Residue replacements in a minibinder against an Alteromonadales solute-binding protein

The target was a solute-binding protein family 3/N-terminal domain-containing protein from Alteromonadales.

Target sequence: MMNKLTPLIMLSLVSFLANSATITIRSDVWFPMNAAPGATPAGYMIDFANEIFNAAGHQIEYKTMPWERAVKQVRDGKFDCVIGAYTDDAPDFIFPKESWGTDVSSFYVQAADSWRFKGDDSLKGKKIGIISGYSYGDKMDALIKANPASYKAATGNDALEKNLKKLNAGRLDIVIESQAVGAAKVSELGLSANIVSGGEDGNPTPLYIACSPSKASSQEYIDIIDKGTKQLRESGKLKQILSVYGLNDWK

Starting binder sequence: MKKPKKISFEVTEESLEKIRKFLKSLPEEDLEKVKEEFKKAKENRRGRGGGWGFRVKANNGDVLVFWFSSETTEEEVEAFLKILKEL

In silico complex, binder last:
Amino acid sequence: MMNKLTPLIMLSLVSFLANSATITIRSDVWFPMNAAPGATPAGYMIDFANEIFNAAGHQIEYKTMPWERAVKQVRDGKFDCVIGAYTDDAPDFIFPKESWGTDVSSFYVQAADSWRFKGDDSLKGKKIGIISGYSYGDKMDALIKANPASYKAATGNDALEKNLKKLNAGRLDIVIESQAVGAAKVSELGLSANIVSGGEDGNPTPLYIACSPSKASSQEYIDIIDKGTKQLRESGKLKQILSVYGLNDWK
Amino acid sequence: MKKPKKISFEVTEESLEKIRKFLKSLPEEDLEKVKEEFKKAKENRRGRGGGWGFRVKANNGDVLVFWFSSETTEEEVEAFLKILKEL
Repeated sequence: MMNKLTPLIMLSLVSFLANSATITIRSDVWFPMNAAPGATPAGYMIDFANEIFNAAGHQIEYKTMPWERAVKQVRDGKFDCVIGAYTDDAPDFIFPKESWGTDVSSFYVQAADSWRFKGDDSLKGKKIGIISGYSYGDKMDALIKANPASYKAATGNDALEKNLKKLNAGRLDIVIESQAVGAAKVSELGLSANIVSGGEDGNPTPLYIACSPSKASSQEYIDIIDKGTKQLRESGKLKQILSVYGLNDWK
Repeated sequence: MKKPKKISFEVTEESLEKIRKFLKSLPEEDLEKVKEEFKKAKENRRGRGGGWGFRVKANNGDVLVFWFSSETTEEEVEAFLKILKEL
């Protein structure tokens, strides 16, 4: 009687291996979205990318460079993705359906202050903290230029912190800053009970991770991102990650 | 069934005639969307030095993309605007 060796034993070495890839991510620094490489906390978009790609059996390689260079090199296919992109930054890129946050200018006020933003006229008579050399958009920049006595510019690497401390002390009525940037600094300073958003200048603009238009792999990575973002939200992990930065889910 | 396409142009001196021909081929409603989105994007640019642009979802589901690199001159942007005004 011949011994029956099944071909299936000979095929046991053909296991279904998930191939690990390293997804290369490039950007400039924009806390709380992304910090310097190796920082703790890393930035919430880096935390998302790690959670999502690690769960898919992949790793990320995150490095910083000037934004102009990051966009060009990803567009040319040298690297896989940028983070912290508006669609208008690189409309030719492959974007997920799911954003990774929003950006909007916010008017921070004392929690006890009943003032809320109701258009440019509602800013009249207020002492408003800004950062020297920042652009707040064409309309707001024109308003600042026209009203130099109302707008108090802070300088230095700690300019936002100085402004928020002045706001907390009642020396400013309003501080203008990106909603996410402002919320993260308020949380860092332990001022979340005392300083709140008093409204936004316009509608929030979605921010994304966006991948190269020149690489065949980009659609696969974007599909992983969309699935993973949904899973992070449904599991409560997205909220948990955001809470480290004093942020709430933008949906 | 025909799947939607992504149709993307870098706006440069070299691409302007191809862009003009493409824009002339659009239904009027889609051309008006291109005009509107260009105006919004130009007015609301967020300066990071990496270029800018905009997207339009055409009525047939196609995604139209026009983008301006960090090397794009003001003359090239104005030439694009001139095409839109002429159409």

All structures and outcomes were computed, and none was tested experimentally.

1. The binder replacements p.Lys6Asn/p.Arg55Phe changed two strand residues. Lys6 had hydrogen-bonded to the target backbone at Asp92 and Phe93, and Arg55 at Pro91 and Phe93. Predicted binding was much weaker than for the starting design, which remained the current lead. The mutant could not be placed reliably. Long, basic side chains may be needed to reach this backbone, although the two effects could not be separated.

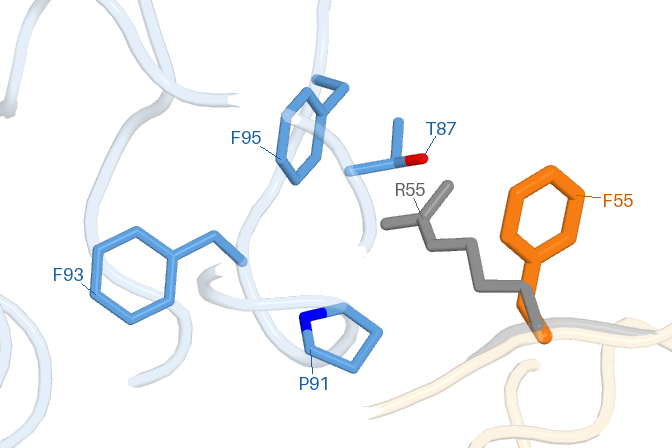
Binder p.Arg55Phe overlaid on the earlier pose near target Thr87, Pro91, Phe93 and Phe95, with the old side chain gray, the new one orange and target residues blue. Here and below, any dashes link polar atoms that lie close in one sampled model; the text follows the consensus of the predictions, so the two can differ.

2. In p.Glu43Lys/p.Arg46Met, the binder's helical Glu43 had grazed target Asp138, while loop residue Arg46 had rested on target Tyr86 and hydrogen-bonded to Thr205. The pair was predicted to be harmful and was dropped. Lys43 stayed peripheral, and Met46 kept the Tyr86 contact but lost the hydrogen bond, a plausible cause of the decline.

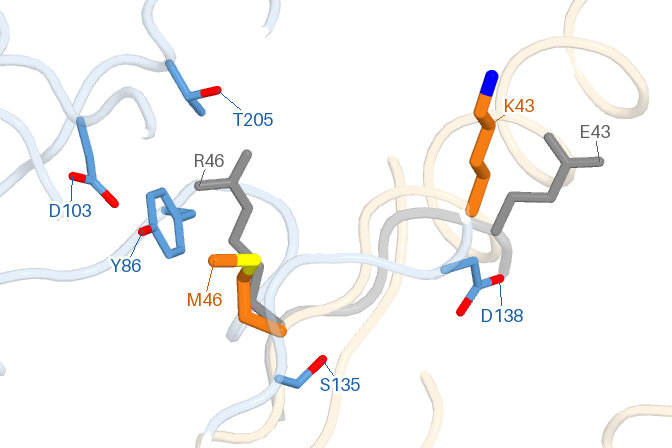
Binder p.Glu43Lys/p.Arg46Met with target Tyr86, Asp103, Ser135, Asp138 and Thr205.

3. The replacement p.Gly50Lys added a side chain where the binder loop had only brushed target Trp67, Glu68, Val71 and Asp89. Predicted binding became far weaker, and no dependable pose emerged. The loop may need glycine's small size or backbone freedom here.

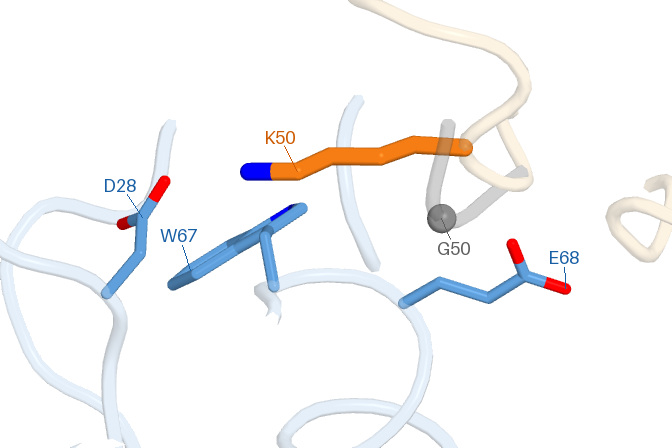
Binder p.Gly50Lys overlaid on the earlier pose near target Asp28, Trp67 and Glu68.

4. Mutant p.Phe66His/p.Ser70Asp altered the binder's Phe66, in marginal contact with target Pro91, and Ser70, hydrogen-bonded to target Glu68. The pair was predicted to be harmless but brought no gain, so the current lead stood. His66 remained marginal and Asp70 lost the hydrogen bond, which therefore appeared dispensable.

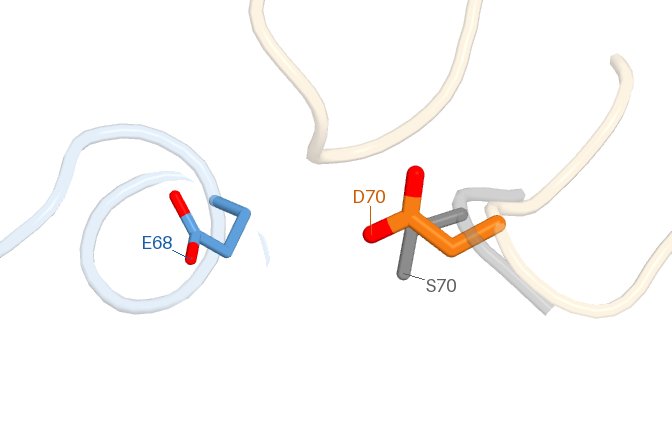
Binder p.Ser70Asp beside target Glu68.

5. With p.Glu13Arg, the charge was reversed at a position in the binder's first helix that had no persistent target contact. Predicted binding was stronger, and this mutant became the current lead. Arg13 made no lasting contact either, so the interface offered no explanation for the gain.

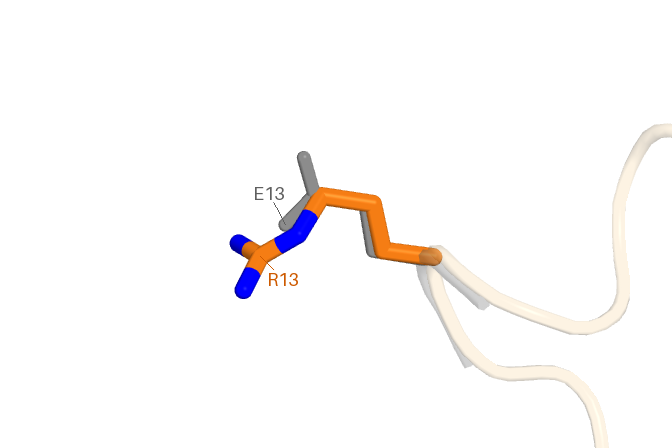
Binder p.Glu13Arg, with no target residue near enough to be drawn.

6. The next mutant was p.Ala41Val/p.Gly51Ser/p.Val65Ala. The binder's helical Ala41 had skimmed target Asp88, loop residue Gly51 had skimmed Asp88 and Asp89, and strand residue Val65 had lain against Pro91 and Asp92. The combination was predicted to be helpful, and all three were carried forward. Ser51 hydrogen-bonded to target Arg75 and the Asp89 backbone, Val41 stayed peripheral, and Ala65 retained the Pro91 contact. Elsewhere, binder Lys6 gained packing on target Ile94, while binder Arg48 lost a salt bridge to Asp89. The serine hydroxyl may have helped secure the loop, but its share was not isolated.

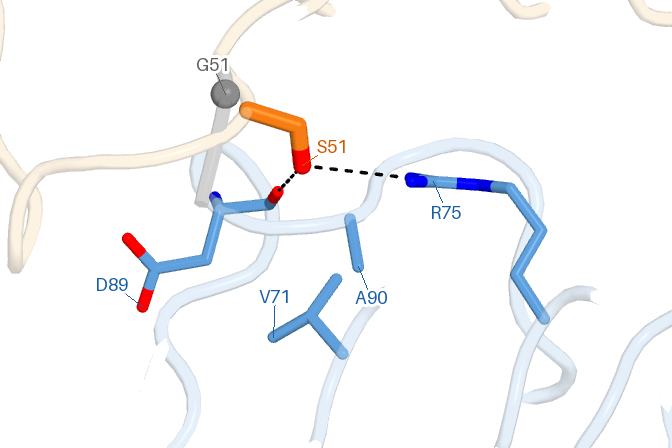
Binder p.Gly51Ser with target Val71, Arg75, Asp89 and Ala90.

7. The replacement p.Arg55Val shortened a binder side chain that had stretched across target Thr87, Pro91 and Phe95 and hydrogen-bonded to the Phe93 backbone. Compared with the current lead, predicted binding was much weaker. Val55 reached only Pro91, and binder Lys6 also lost part of its hold. Arginine probably supplied both reach and a hydrogen-bond donor; valine lacks both, and the phenylalanine of mutant 1 lacks the donor.

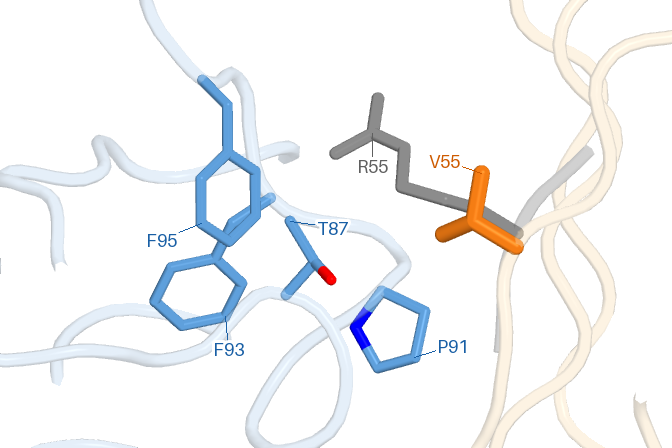
Binder p.Arg55Val with target Thr87, Pro91, Phe93 and Phe95.

8. In p.Arg48Asn, the original binder loop residue had formed a salt bridge with target Asp28, packed against Trp30, Trp67, Tyr86 and Asp89, and hydrogen-bonded to the Gly84 backbone. The replacement was predicted to be very harmful, and the mutant's position on the target became uncertain. An acidic, aromatic-lined pocket suits a long cation, and asparagine was probably too short as well as uncharged.

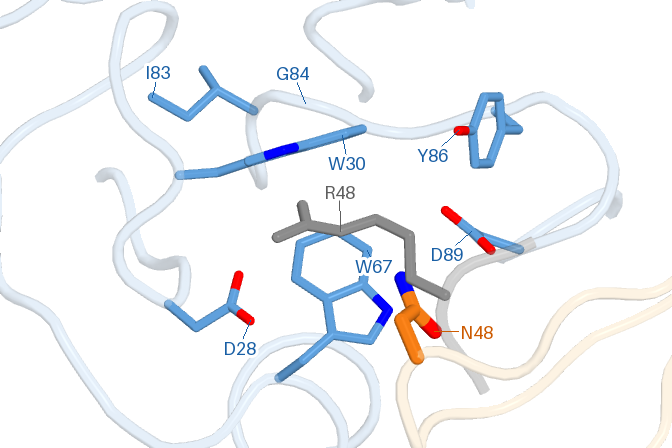
Binder p.Arg48Asn with target Asp28, Trp30, Trp67, Ile83, Gly84, Tyr86 and Asp89.

9. Mutant p.Gly47Val/p.Trp67Glu changed binder Gly47, lightly touching target Tyr86 and Asp89, and the binder's own Trp67, which had covered target Arg75, Pro91 and Asp92 from the third strand. Much weaker binding was predicted, without a trustworthy pose. Glutamate may have been repelled by Asp92 while giving up the ring's packing, or valine may have strained the loop.

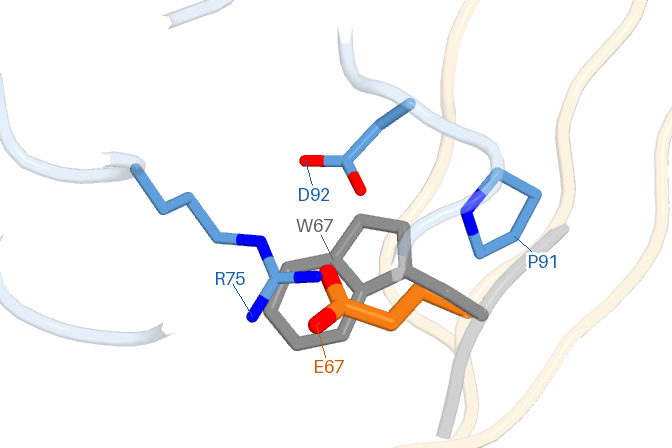
Binder p.Trp67Glu overlaid on the earlier pose near target Arg75, Pro91 and Asp92.

10. The replacements p.Gly49Met/p.Trp52Glu/p.Phe54Asn involved binder residues with only glancing target contacts: Gly49 with Trp67 and Asp89, Trp52 with Asp88 and Asp89, and Phe54 with Asp88 and Pro91. Together they were predicted to be severely harmful, and no reliable complex was obtained. Such light contacts hardly explained this. The two aromatic strand residues may have supported the binder's fold, or the glycine its loop shape.

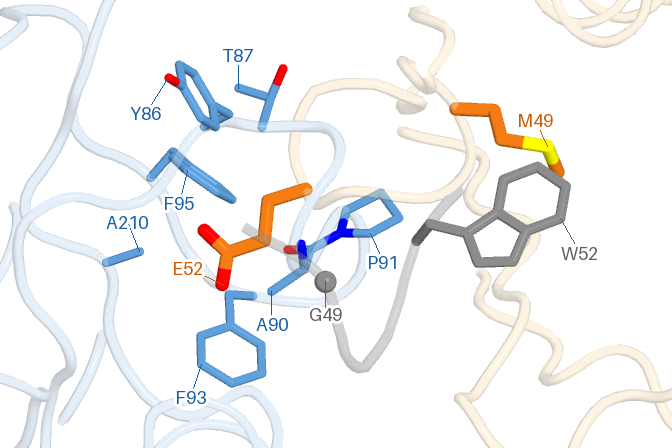
Binder p.Gly49Met/p.Trp52Glu overlaid on the earlier pose near target Tyr86, Thr87, Ala90, Pro91, Phe93, Phe95 and Ala210.

11. When p.Arg46Ser was made, binder Arg46 lay only loosely against target Tyr86, Asp88, Asp89 and Thr205. Predicted binding was weaker than for the current lead. Ser46 made no consistent contact. Since the methionine of mutant 2 was also neutral, a positive charge near this acidic surface may have mattered even without close pairing.

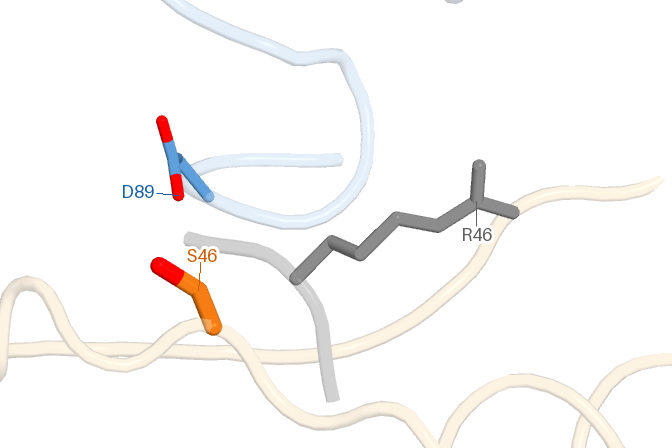
Binder p.Arg46Ser near target Asp89, with the earlier binder overlaid on the new pose.

12. The replacement p.Trp67Tyr put a smaller aromatic ring where the binder's tryptophan had met target Arg75, Pro91 and Asp92. It was predicted to be harmful and was not kept. Tyr67 touched the same residues, although binder Lys6 lost contact with target Ile94. The broader indole ring presumably covered this patch better.

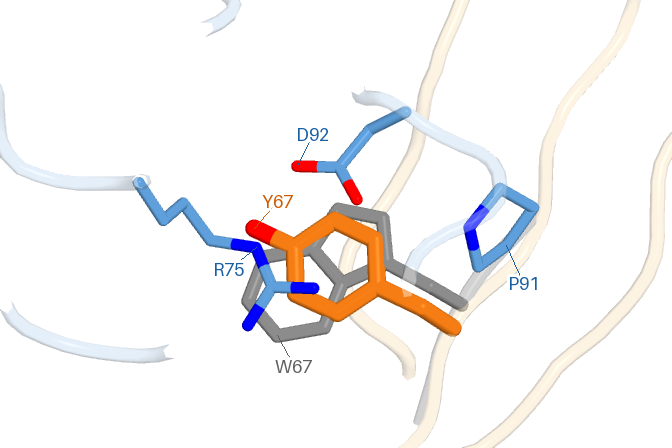
Binder p.Trp67Tyr with target Arg75, Pro91 and Asp92.

13. In p.Arg48Ile, a hydrophobic side chain replaced the binder arginine that had paired with target Asp28 among Trp30, Trp67 and Tyr86. Predicted binding was far weaker, and the mutant found no well-defined pose. With neither asparagine nor isoleucine substituting, the pocket appeared to require arginine's length and charge together.

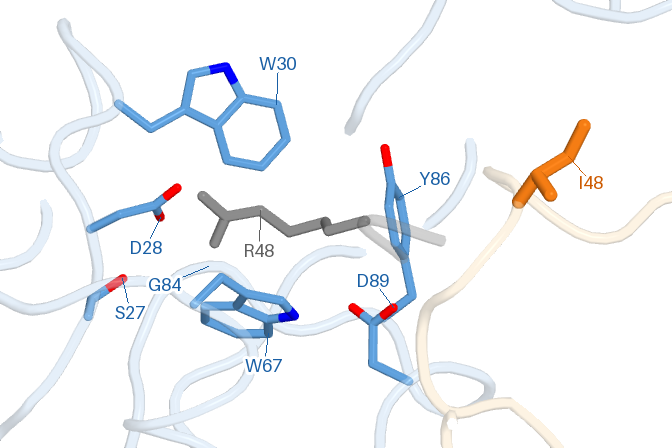
Binder p.Arg48Ile overlaid on the earlier pose near target Ser27, Asp28, Trp30, Trp67, Gly84, Tyr86 and Asp89.

14. Mutant p.Lys6Ile/p.Lys40Arg altered two binder lysines. Lys6 had hydrogen-bonded to the target backbone from Pro91 to Phe93 and leaned on Asp92 and Ile94, whereas helical Lys40 had no stable contact. Stronger binding was predicted, and both replacements entered the current lead. Ile6 kept the packing without the hydrogen bonds, Arg40 formed a salt bridge with target Asp88, and binder Arg46 settled against target Tyr86 and Thr205. Either replacement could have driven the gain. Lysine was evidently not essential at position 6, pointing further to Arg55 as the larger loss in mutant 1.

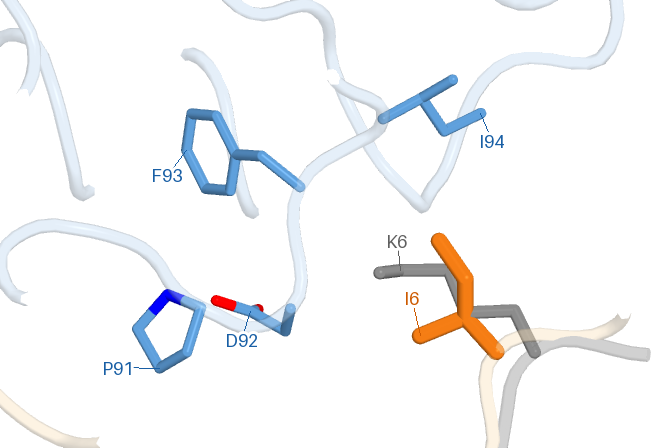
Binder p.Lys6Ile with target Pro91, Asp92, Phe93 and Ile94.

15. In p.Ala65Ile/p.Trp67Arg, both original binder residues had lain on target Pro91 and Asp92, and the tryptophan also on Arg75. The pair was predicted to be harmful and was discarded. Ile65 kept the alanine's contacts, but Arg67 lost Pro91 and brought positive charge close to target Arg75. Repulsion and poorer coverage were likely causes, although the bulk of Ile65 may have contributed.

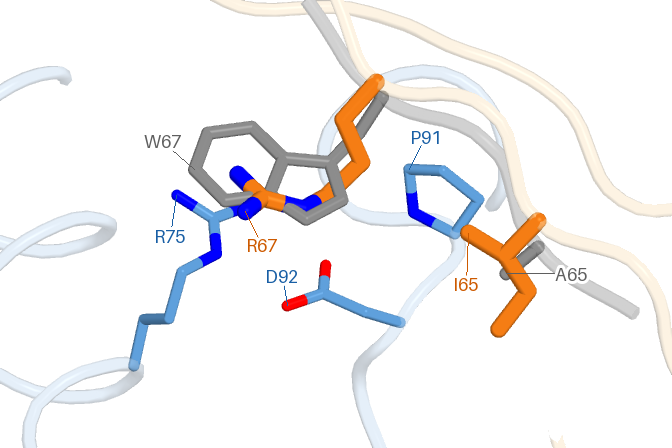
Binder p.Ala65Ile/p.Trp67Arg with target Arg75, Pro91 and Asp92.

The best design overall was mutant 14, carrying p.Lys6Ile/p.Glu13Arg/p.Lys40Arg/p.Ala41Val/p.Gly51Ser/p.Val65Ala. Its interface was modelled with confidence, and its predicted binding was much stronger than that of the starting design.

Final binder sequence: MKKPKIISFEVTRESLEKIRKFLKSLPEEDLEKVKEEFKRVKENRRGRGGSWGFRVKANNGDVLAFWFSSETTEEEVEAFLKILKEL

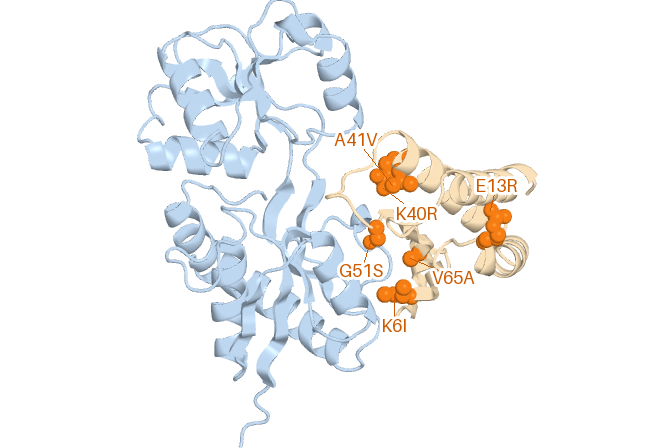
The final complex, with the target pale blue, the binder pale orange and side chains that differ from the start shown as orange spheres.

The predictions favored an interface carried by binder positions 48, 55 and 67: arginine at 48 for the aromatic pocket around target Asp28, arginine at 55 to span target Pro91 and bond to the Phe93 backbone, and tryptophan at 67 over target Arg75, Pro91 and Asp92. Arginine was also preferred at binder position 46, where it finally formed a salt bridge with target Asp103.

The binder's Arg40 facing target Asp88, Ile6 against target Ile94, Ser51 bonded to the target backbone, and Val41 and Ala65 were favored only in combinations, while Arg13 helped for no visible reason. The predictions argued against shortening or neutralizing the key arginines, putting a smaller ring or a charge at binder position 67, and placing bulky residues at the loop glycines, most clearly Gly50.